The binder covers a surface of a HIT domain-containing protein from Betaproteobacteria that is built mostly from loops, with a few strand and helix residues among them.

Target sequence: MTCPICTADNEDILLQTPNLRVIAVHNEAAAPAFCRVIWNDHIAEMTDLSAAERAEIMEMVYKVETAMRQVFRPAKINLASLGNVVPHLHWHVIARFENDANFPAPIWAAPAREHGMTLPDNWTEQVKALLA

Starting design, a 94-residue minibinder: SLIERIVEKFYERAKEVIEEVIEEDLGELPEDMQEFFRELFQQHLEAHHRLLKEKLEKMEENGENLTEEELEALKEKALETFRAHLLSAYRAFI

Predicted complex (target, then binder):
């Protein structure tokens, strides 16, 4: 399988550094705000990175979480690496709300409800500004 | 009833949407992963079917006299929402 992270061509990039990038993941039905922190090179695991590189990506994960908490004031942030389908190191950073489609189940679960949340119109620009 | 027909049409078309998403967006995955997502997406279908039925029945109980055209529009919106939820689930899973 070709790696869809390596070959992505229309990402909404919020921040790009030499080693990593932060993208917004858009979907029209998912009310929860969702970002990924992606290591640019195709590697699979956190322990494939040096200690300095591990610190670099995790500090960015924390910056993204902090920005999303400020923009959304969510009930919780979910952090997950996963990668079973796409073994290219990335972190999911997901704002969860008690009235999102499937709280408290994982965001990929079938919906329990029609979600009742409204995200700020320009939330991606707000997060992008906070990351700058 | 008209509601029952609309909900049944939703279900039939939603099964087609699952196959479209598999082919269009997950087609490069191994077959066992495609089957995993097909089963996950079927769980989503059952949930969306129930939610649409409940929504339309509640509107009828509240005295809303929806025309066939309005019900078709609600069905189409539900299909758009369903497709977006499948893609969201996939993107969150990878």
């Amino acid at each position: 399988m070709t790696c869809p992270i390596c070959t992505a061509d229309n990402e909404d990039i919020l921040l790009q550094t030499p080693n990593l990038r932060v993208i917004a993941v858009h979907n029209e039905a998912a009310a929860p705000a969702f970002c990924r922190v992606i290591w640019n090179d195709h590697i699979a695991e956190m322990t494939d990175l040096s200690a300095a590189e591990r610190a670099e990506i995790m500090e960015m994960v924390y910056k993204v979480e902090t920005a999303m908490r400020q923009v959304f004031r969510p009930a919780k942030i979910n952090l997950a690496s996963l990668g079973n389908v796409v073994p290219h190191l990335h972190w999911h950073v997901i704002a969860r709300f008690e009235n999102d489609a499937n709280f408290p189940a994982p965001i990929w679960a079938a919906p329990a409800r029609e979600h009742g949340m409204t995200l700020p119109d320009n939330w991606t620009e707000q997060v992008k500004a906070l990351l700058a | 009833s008209l509601i029952e027909r609309i909900v049944e049409k939703f279900y039939e078309r939603a099964k087609e949407v699952i196959e479209e998403v598999i082919e269009e967006d997950l087609g490069e995955l191994p077959e066992d992963m495609q089957e995993f997502f097909r089963e996950l997406f079927q769980q989503h279908l059952e949930a969306h079917h129930r939610l649409l039925k409940e929504k339309l029945e509640k509107m009828e109980e509240n005295g809303e006299n929806l025309t066939e055209e309005e019900l078709e529009a609600l069905k189409e919106k539900a299909l758009e929402t369903f497709r977006a939820h499948l893609l969201s689930a996939y993107r969150a899973f990878i």

Binder helix 2 lies along the target loop from W108 to E114, while helix 3 and the C-terminus reach target N27, A29, R36, V85 and W108. Every structure and outcome here reflects a prediction model's view of the interface rather than an experiment. Each mutant is made from, and compared with, the best design so far, called the template. Residues belong to the binder unless identified as the target's.

## Mutant 1: E28S, L51E

Combining E28S and L51E makes predicted binding much weaker. L51 in helix 2 rests against target P111 and R113, whereas glutamate loses this packing and brings a negative charge near target E114. Repulsion is a plausible cause, although the change at loop position 28, which only grazes the target, is not tested separately.

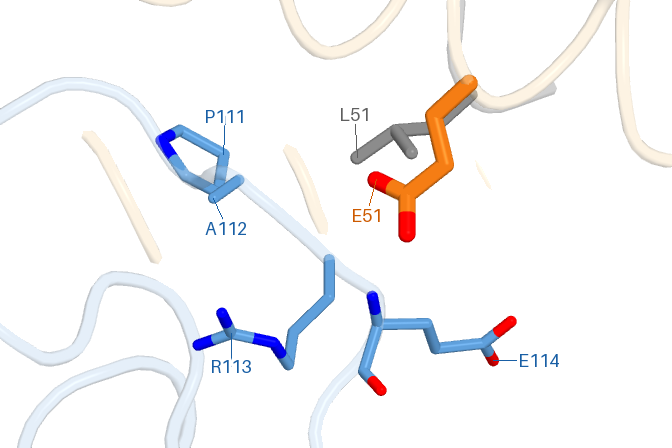
L51E beside target P111, R113 and E114, with the old side chain gray, the new one orange and target residues blue. Each close-up shows one of several predicted models, with close polar atoms joined by dashes; only those that persist from model to model count as bonds in the text.

## Mutant 2: A47L, Y90M

With A47L and Y90M, the design is far less likely to bind, by the model. In the template, A47 meets target P111 and Y90 meets target V85. The mutant cannot be placed reliably on the target, so its contacts offer no explanation.

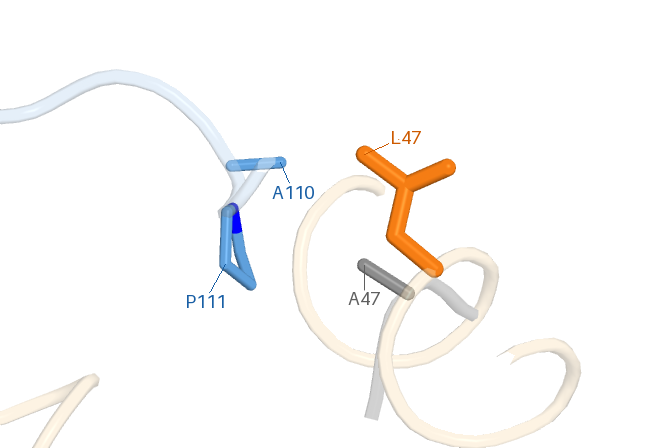
A47L with target A110 and P111.

## Mutant 3: L29W, H44Y, F93M

The mutant carrying L29W, H44Y and F93M is a much poorer predicted binder. W29 adds contact with target V86, Y44 exchanges packing against target P111 for W108, and M93 stays on target W108. Elsewhere, S88 loses its hydrogen bond to target N27. No single mutation can be blamed.

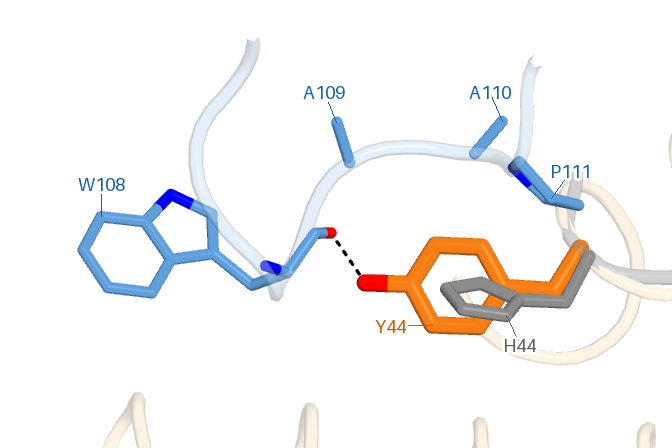
H44Y and the target segment from W108 to P111.

## Mutant 4: R50M, S88Q

R50M with S88Q leaves predicted binding about the same, and the template is retained. Position 50 has little contact in either form. Q88 gives up serine's hydrogen bond to target N27 but lies against target A30 and I107, which may be an even trade.

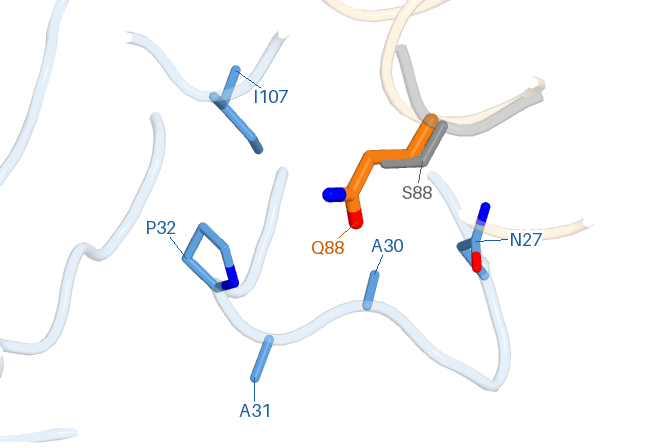
S88Q among target N27, A30 and I107.

## Mutant 5: L29F, A89Q, F93Y

Together, L29F, A89Q and F93Y are predicted to impair binding. F29 keeps leucine's partners, Q89 hydrogen-bonds to the backbone of target I107, and Y93 adds target V85. However, H44 loses target A109, and A84 and H85 lose target A29, suggesting that the larger side chains disturb the fit nearby.

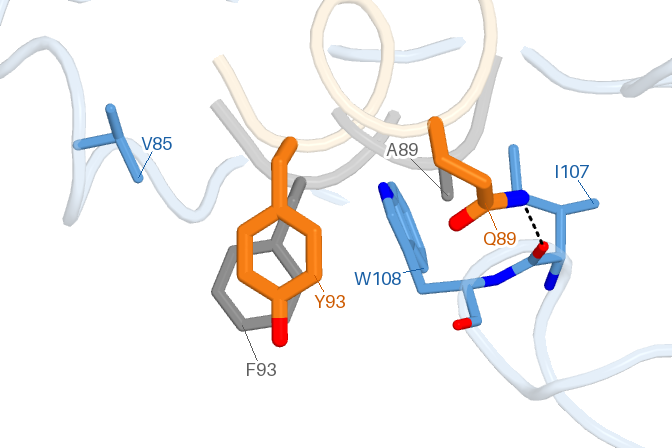
F93Y and A89Q with target V85, I107 and W108.

## Mutant 6: Q43K

The predicted effect of Q43K is neutral, and it is not kept. Either side chain merely brushes target A110, so this helix 2 position appears peripheral.

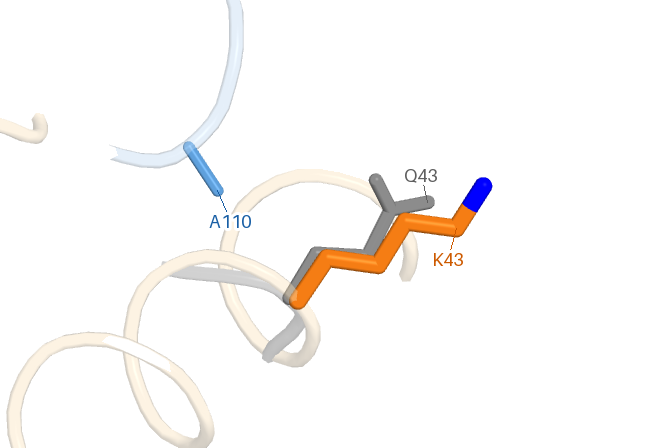
Q43K near target A110.

## Mutant 7: L51W, I94F

Predicted binding is weaker with L51W and I94F. W51 extends to target E114, and the terminal F94 gains target P4 and a backbone hydrogen bond with target G83 while leaving target V85. Meanwhile, H44 loses its hydrogen bond to target W108, and L29 comes away from target V85. These losses may outweigh the gains.

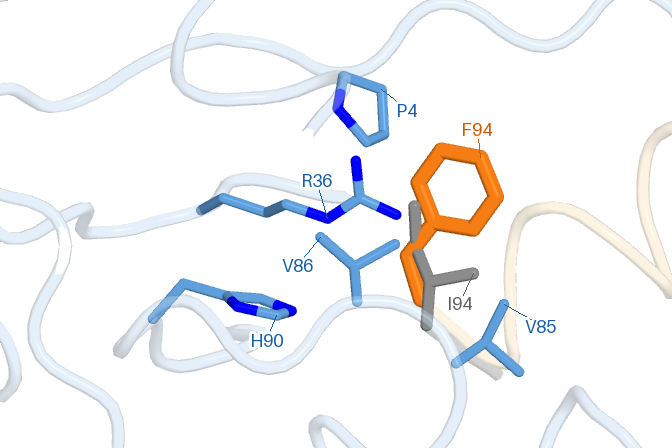
I94F with target P4, R36, V85, V86 and H90.

## Mutant 8: H85Y, S88T

H85Y and S88T give a better predicted binder, which becomes the template. On helix 3, H85 touches target A29, whereas tyrosine spans target A30, A101 and P111. T88 preserves the hydrogen bond to target N27. The ring's bridging of nonpolar residues from separate loops may explain the gain, but the result belongs to the pair.

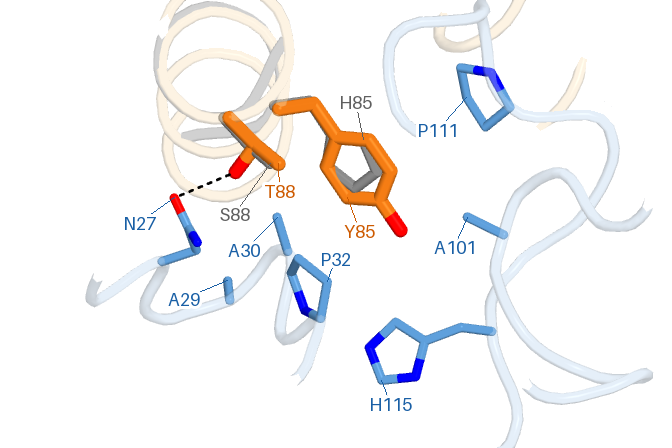
H85Y and S88T with target N27, A29, A30, A101 and P111.

## Mutant 9: Y85E, A89F, F93Y

Y85E, A89F and F93Y have a strongly negative predicted effect. Glutamate abandons the tyrosine's bridge and only skims target A109 and P111. F89 sits against target W108, while Y93 moves from that ring to target V85. Both lost packing and crowding could contribute.

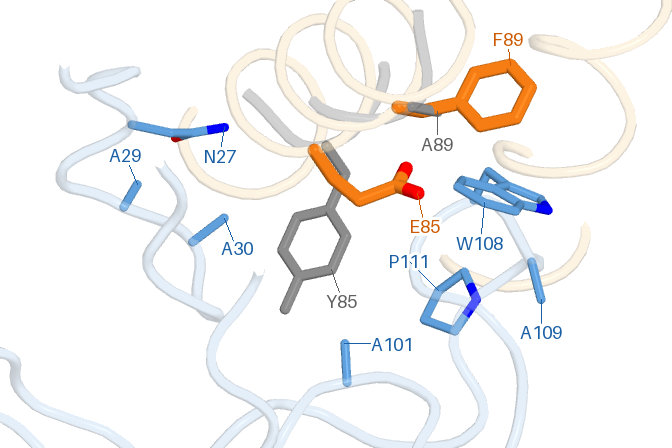
Y85E and A89F with target A30, A101, W108 and P111.

## Mutant 10: A92T

A92T makes little difference to predicted binding and is not carried forward. Threonine keeps alanine's contact with target F34 and adds target I94 and I107. Lost packing by A84 and R91 may offset these additions.

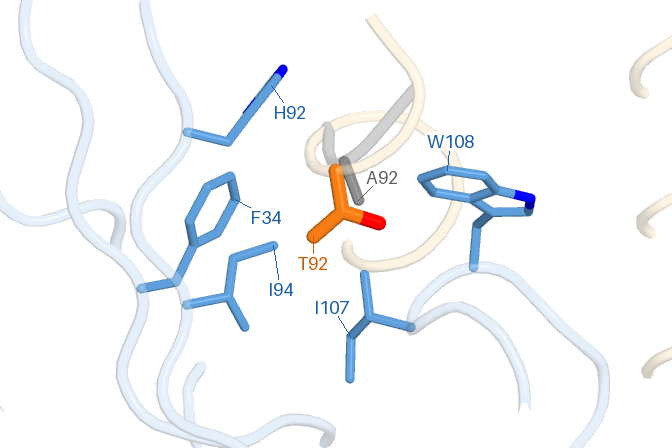
A92T among target F34, I94 and I107.

## Mutant 11: A89L

A89L alone is predicted to impair binding severely. Both side chains lie against target W108, so no lost partner accounts for the drop. Alanine probably lets helix 3 approach the indole ring more closely than branched leucine allows.

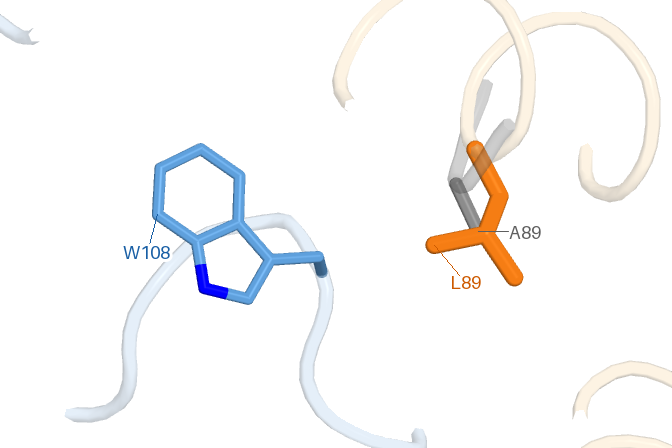
A89L beside target W108.

## Mutant 12: L51R

By the model, L51R makes the design less likely to bind. Leucine covers target P111, A112 and R113, while arginine contacts target R113 and E114. Nearness to an opposite charge apparently does not repay the loss of nonpolar packing.

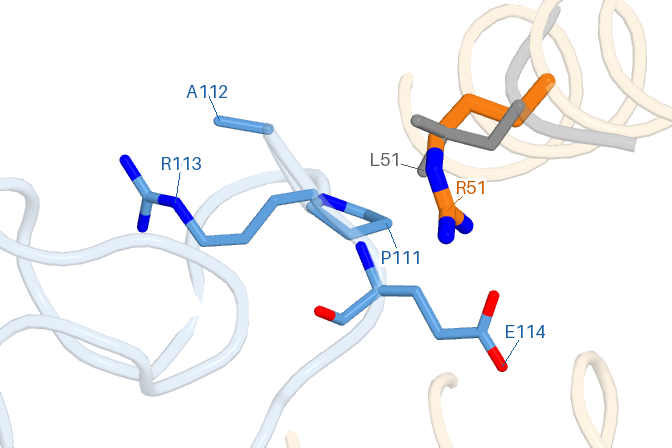
L51R along target P111 to E114.

## Mutant 13: I94W

Predicted binding is stronger with I94W, which joins the template. Like isoleucine, tryptophan contacts target R36 and V86, but it trades packing on target V85 for P4 and I5. Backbone hydrogen bonds with target G83 and V86 replace the one to target H90. The broad ring seems to suit this largely nonpolar patch and may anchor the C-terminus.

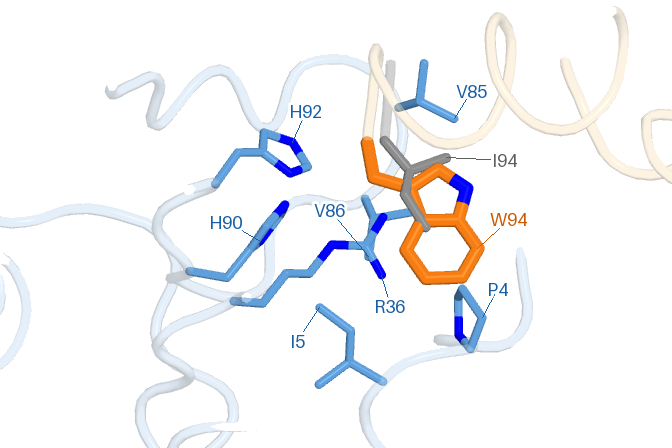
I94W with target P4, I5, R36 and V86.

## Mutant 14: A89M

A89M yields a poorer predicted binder. Methionine still touches target W108, but A92 loses that ring and H44 loses target P111. Even a flexible side chain appears too large here.

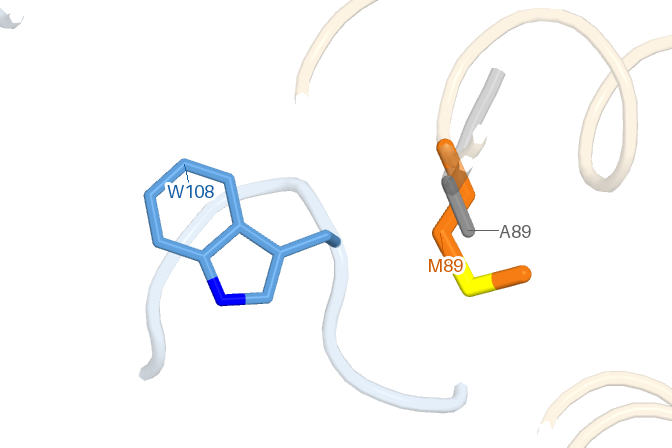
A89M next to target W108.

## Mutant 15: H44Y

On its own, H44Y has a negative predicted effect. Histidine hydrogen-bonds to the target backbone at W108 and A110. Tyrosine keeps only the first bond and also loses target P111. The compact imidazole, with its ring nitrogens, probably matches this loop better.

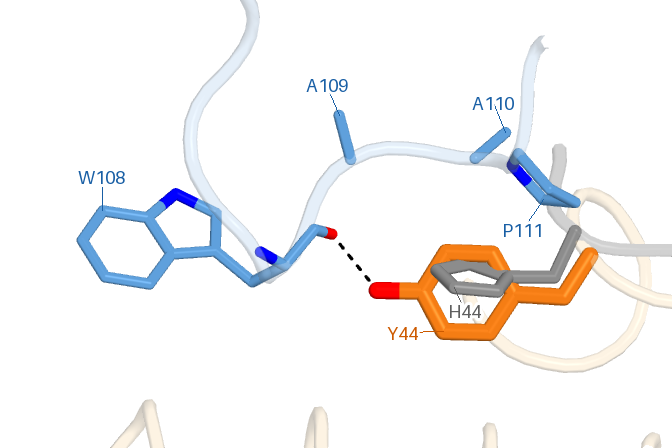
H44Y with target W108, A109, A110 and P111.

## Mutant 16: Q43E, A73E, F93M

Q43E, A73E and F93M together are predicted to improve binding, and all enter the template. E43 remains at the fringe near target A110, position 73 has no lasting target contact, and M93 replaces phenylalanine against target W108. New hydrogen bonds link binder E28 to target T2 and the W94 backbone to target V85. Flexible methionine may help the C-terminus settle, but its contribution cannot be separated from that of the added charges.

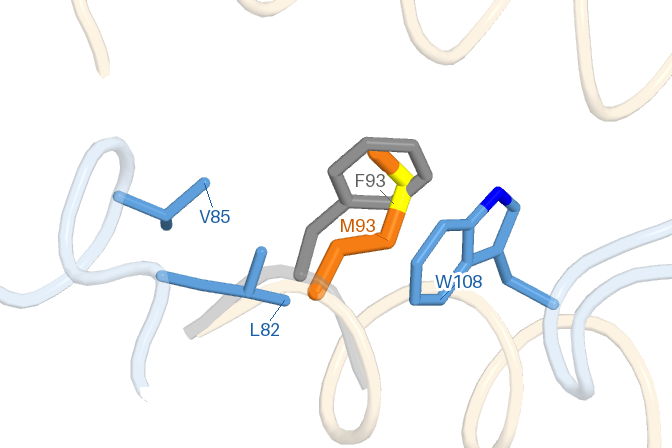
F93M among target L82, V85 and W108.

## Mutant 17: A89F

With A89F, predicted binding is far weaker. Phenylalanine reaches target I107 as well as W108, but H44 loses target P111 and Y85 loses target A29. This again suggests that bulk at position 89 pries neighboring contacts apart.

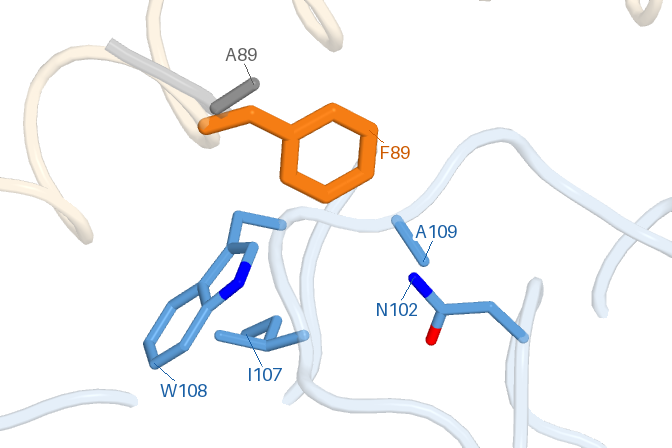
A89F with target N102, I107, W108 and A109.

## Mutant 18: K55H, R91N, A92P

K55H, R91N and A92P produce a much poorer predicted binder. The salt bridges from K55 to target E114 and from R91 to target E28 both disappear. Proline, which has no backbone NH, loses alanine's hydrogen bond to target H92, and the binder shifts on the target. Any of these changes could be responsible.

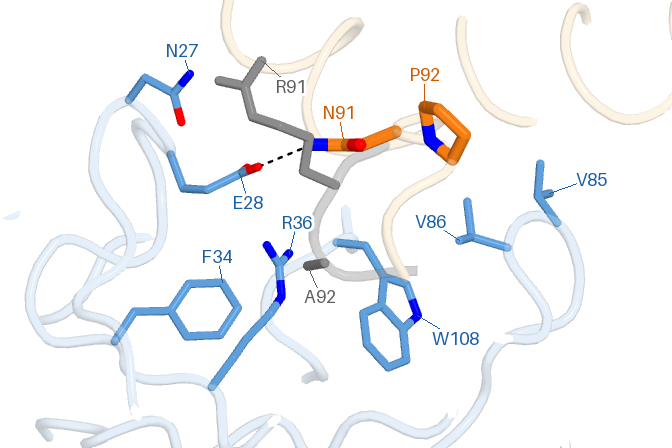
R91N and A92P with target N27, E28, R36 and V85.

## The final design

Mutant 16 is the best design overall and a far better predicted binder than the start. It carries Q43E, A73E, H85Y, S88T, F93M and I94W, and its interface is modelled with confidence.

Final sequence: SLIERIVEKFYERAKEVIEEVIEEDLGELPEDMQEFFRELFQEHLEAHHRLLKEKLEKMEENGENLTEEELEELKEKALETFRAYLLTAYRAMW

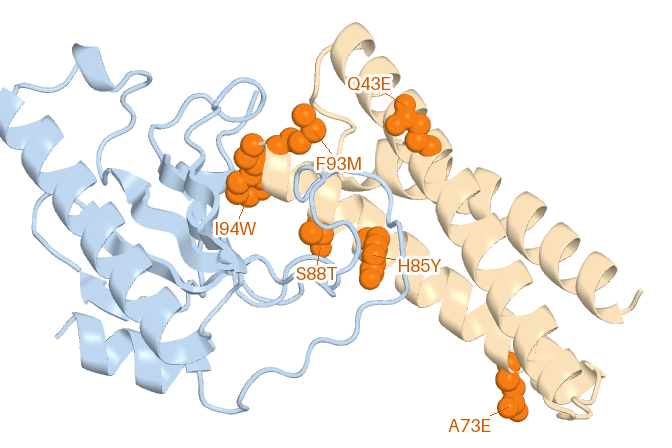
The final complex, with the target pale blue, the binder pale orange and side chains that differ from the start as orange spheres.

## What the target wants

Along the target's W108 to E114 loop, the predictions favor histidine at binder position 44 for backbone hydrogen bonds, leucine at 51 for nonpolar packing, and a small alanine at 89 against the target's tryptophan. They favor a large aromatic at the C-terminus, specifically W94 reaching target P4 and I5. A loop-bridging tyrosine at 85, a hydrogen-bonding threonine at 88 and methionine at 93 are also favored, though only as parts of combinations. Combined mutants likewise argue for keeping A47, Y90 and the salt-bridging K55 and R91.

Position 43 tolerates either charge, and 92 accepts threonine, although proline there is suspect. The predictions disfavor tyrosine at 44, charged residues at 51 and, most consistently, every larger side chain tried at 89.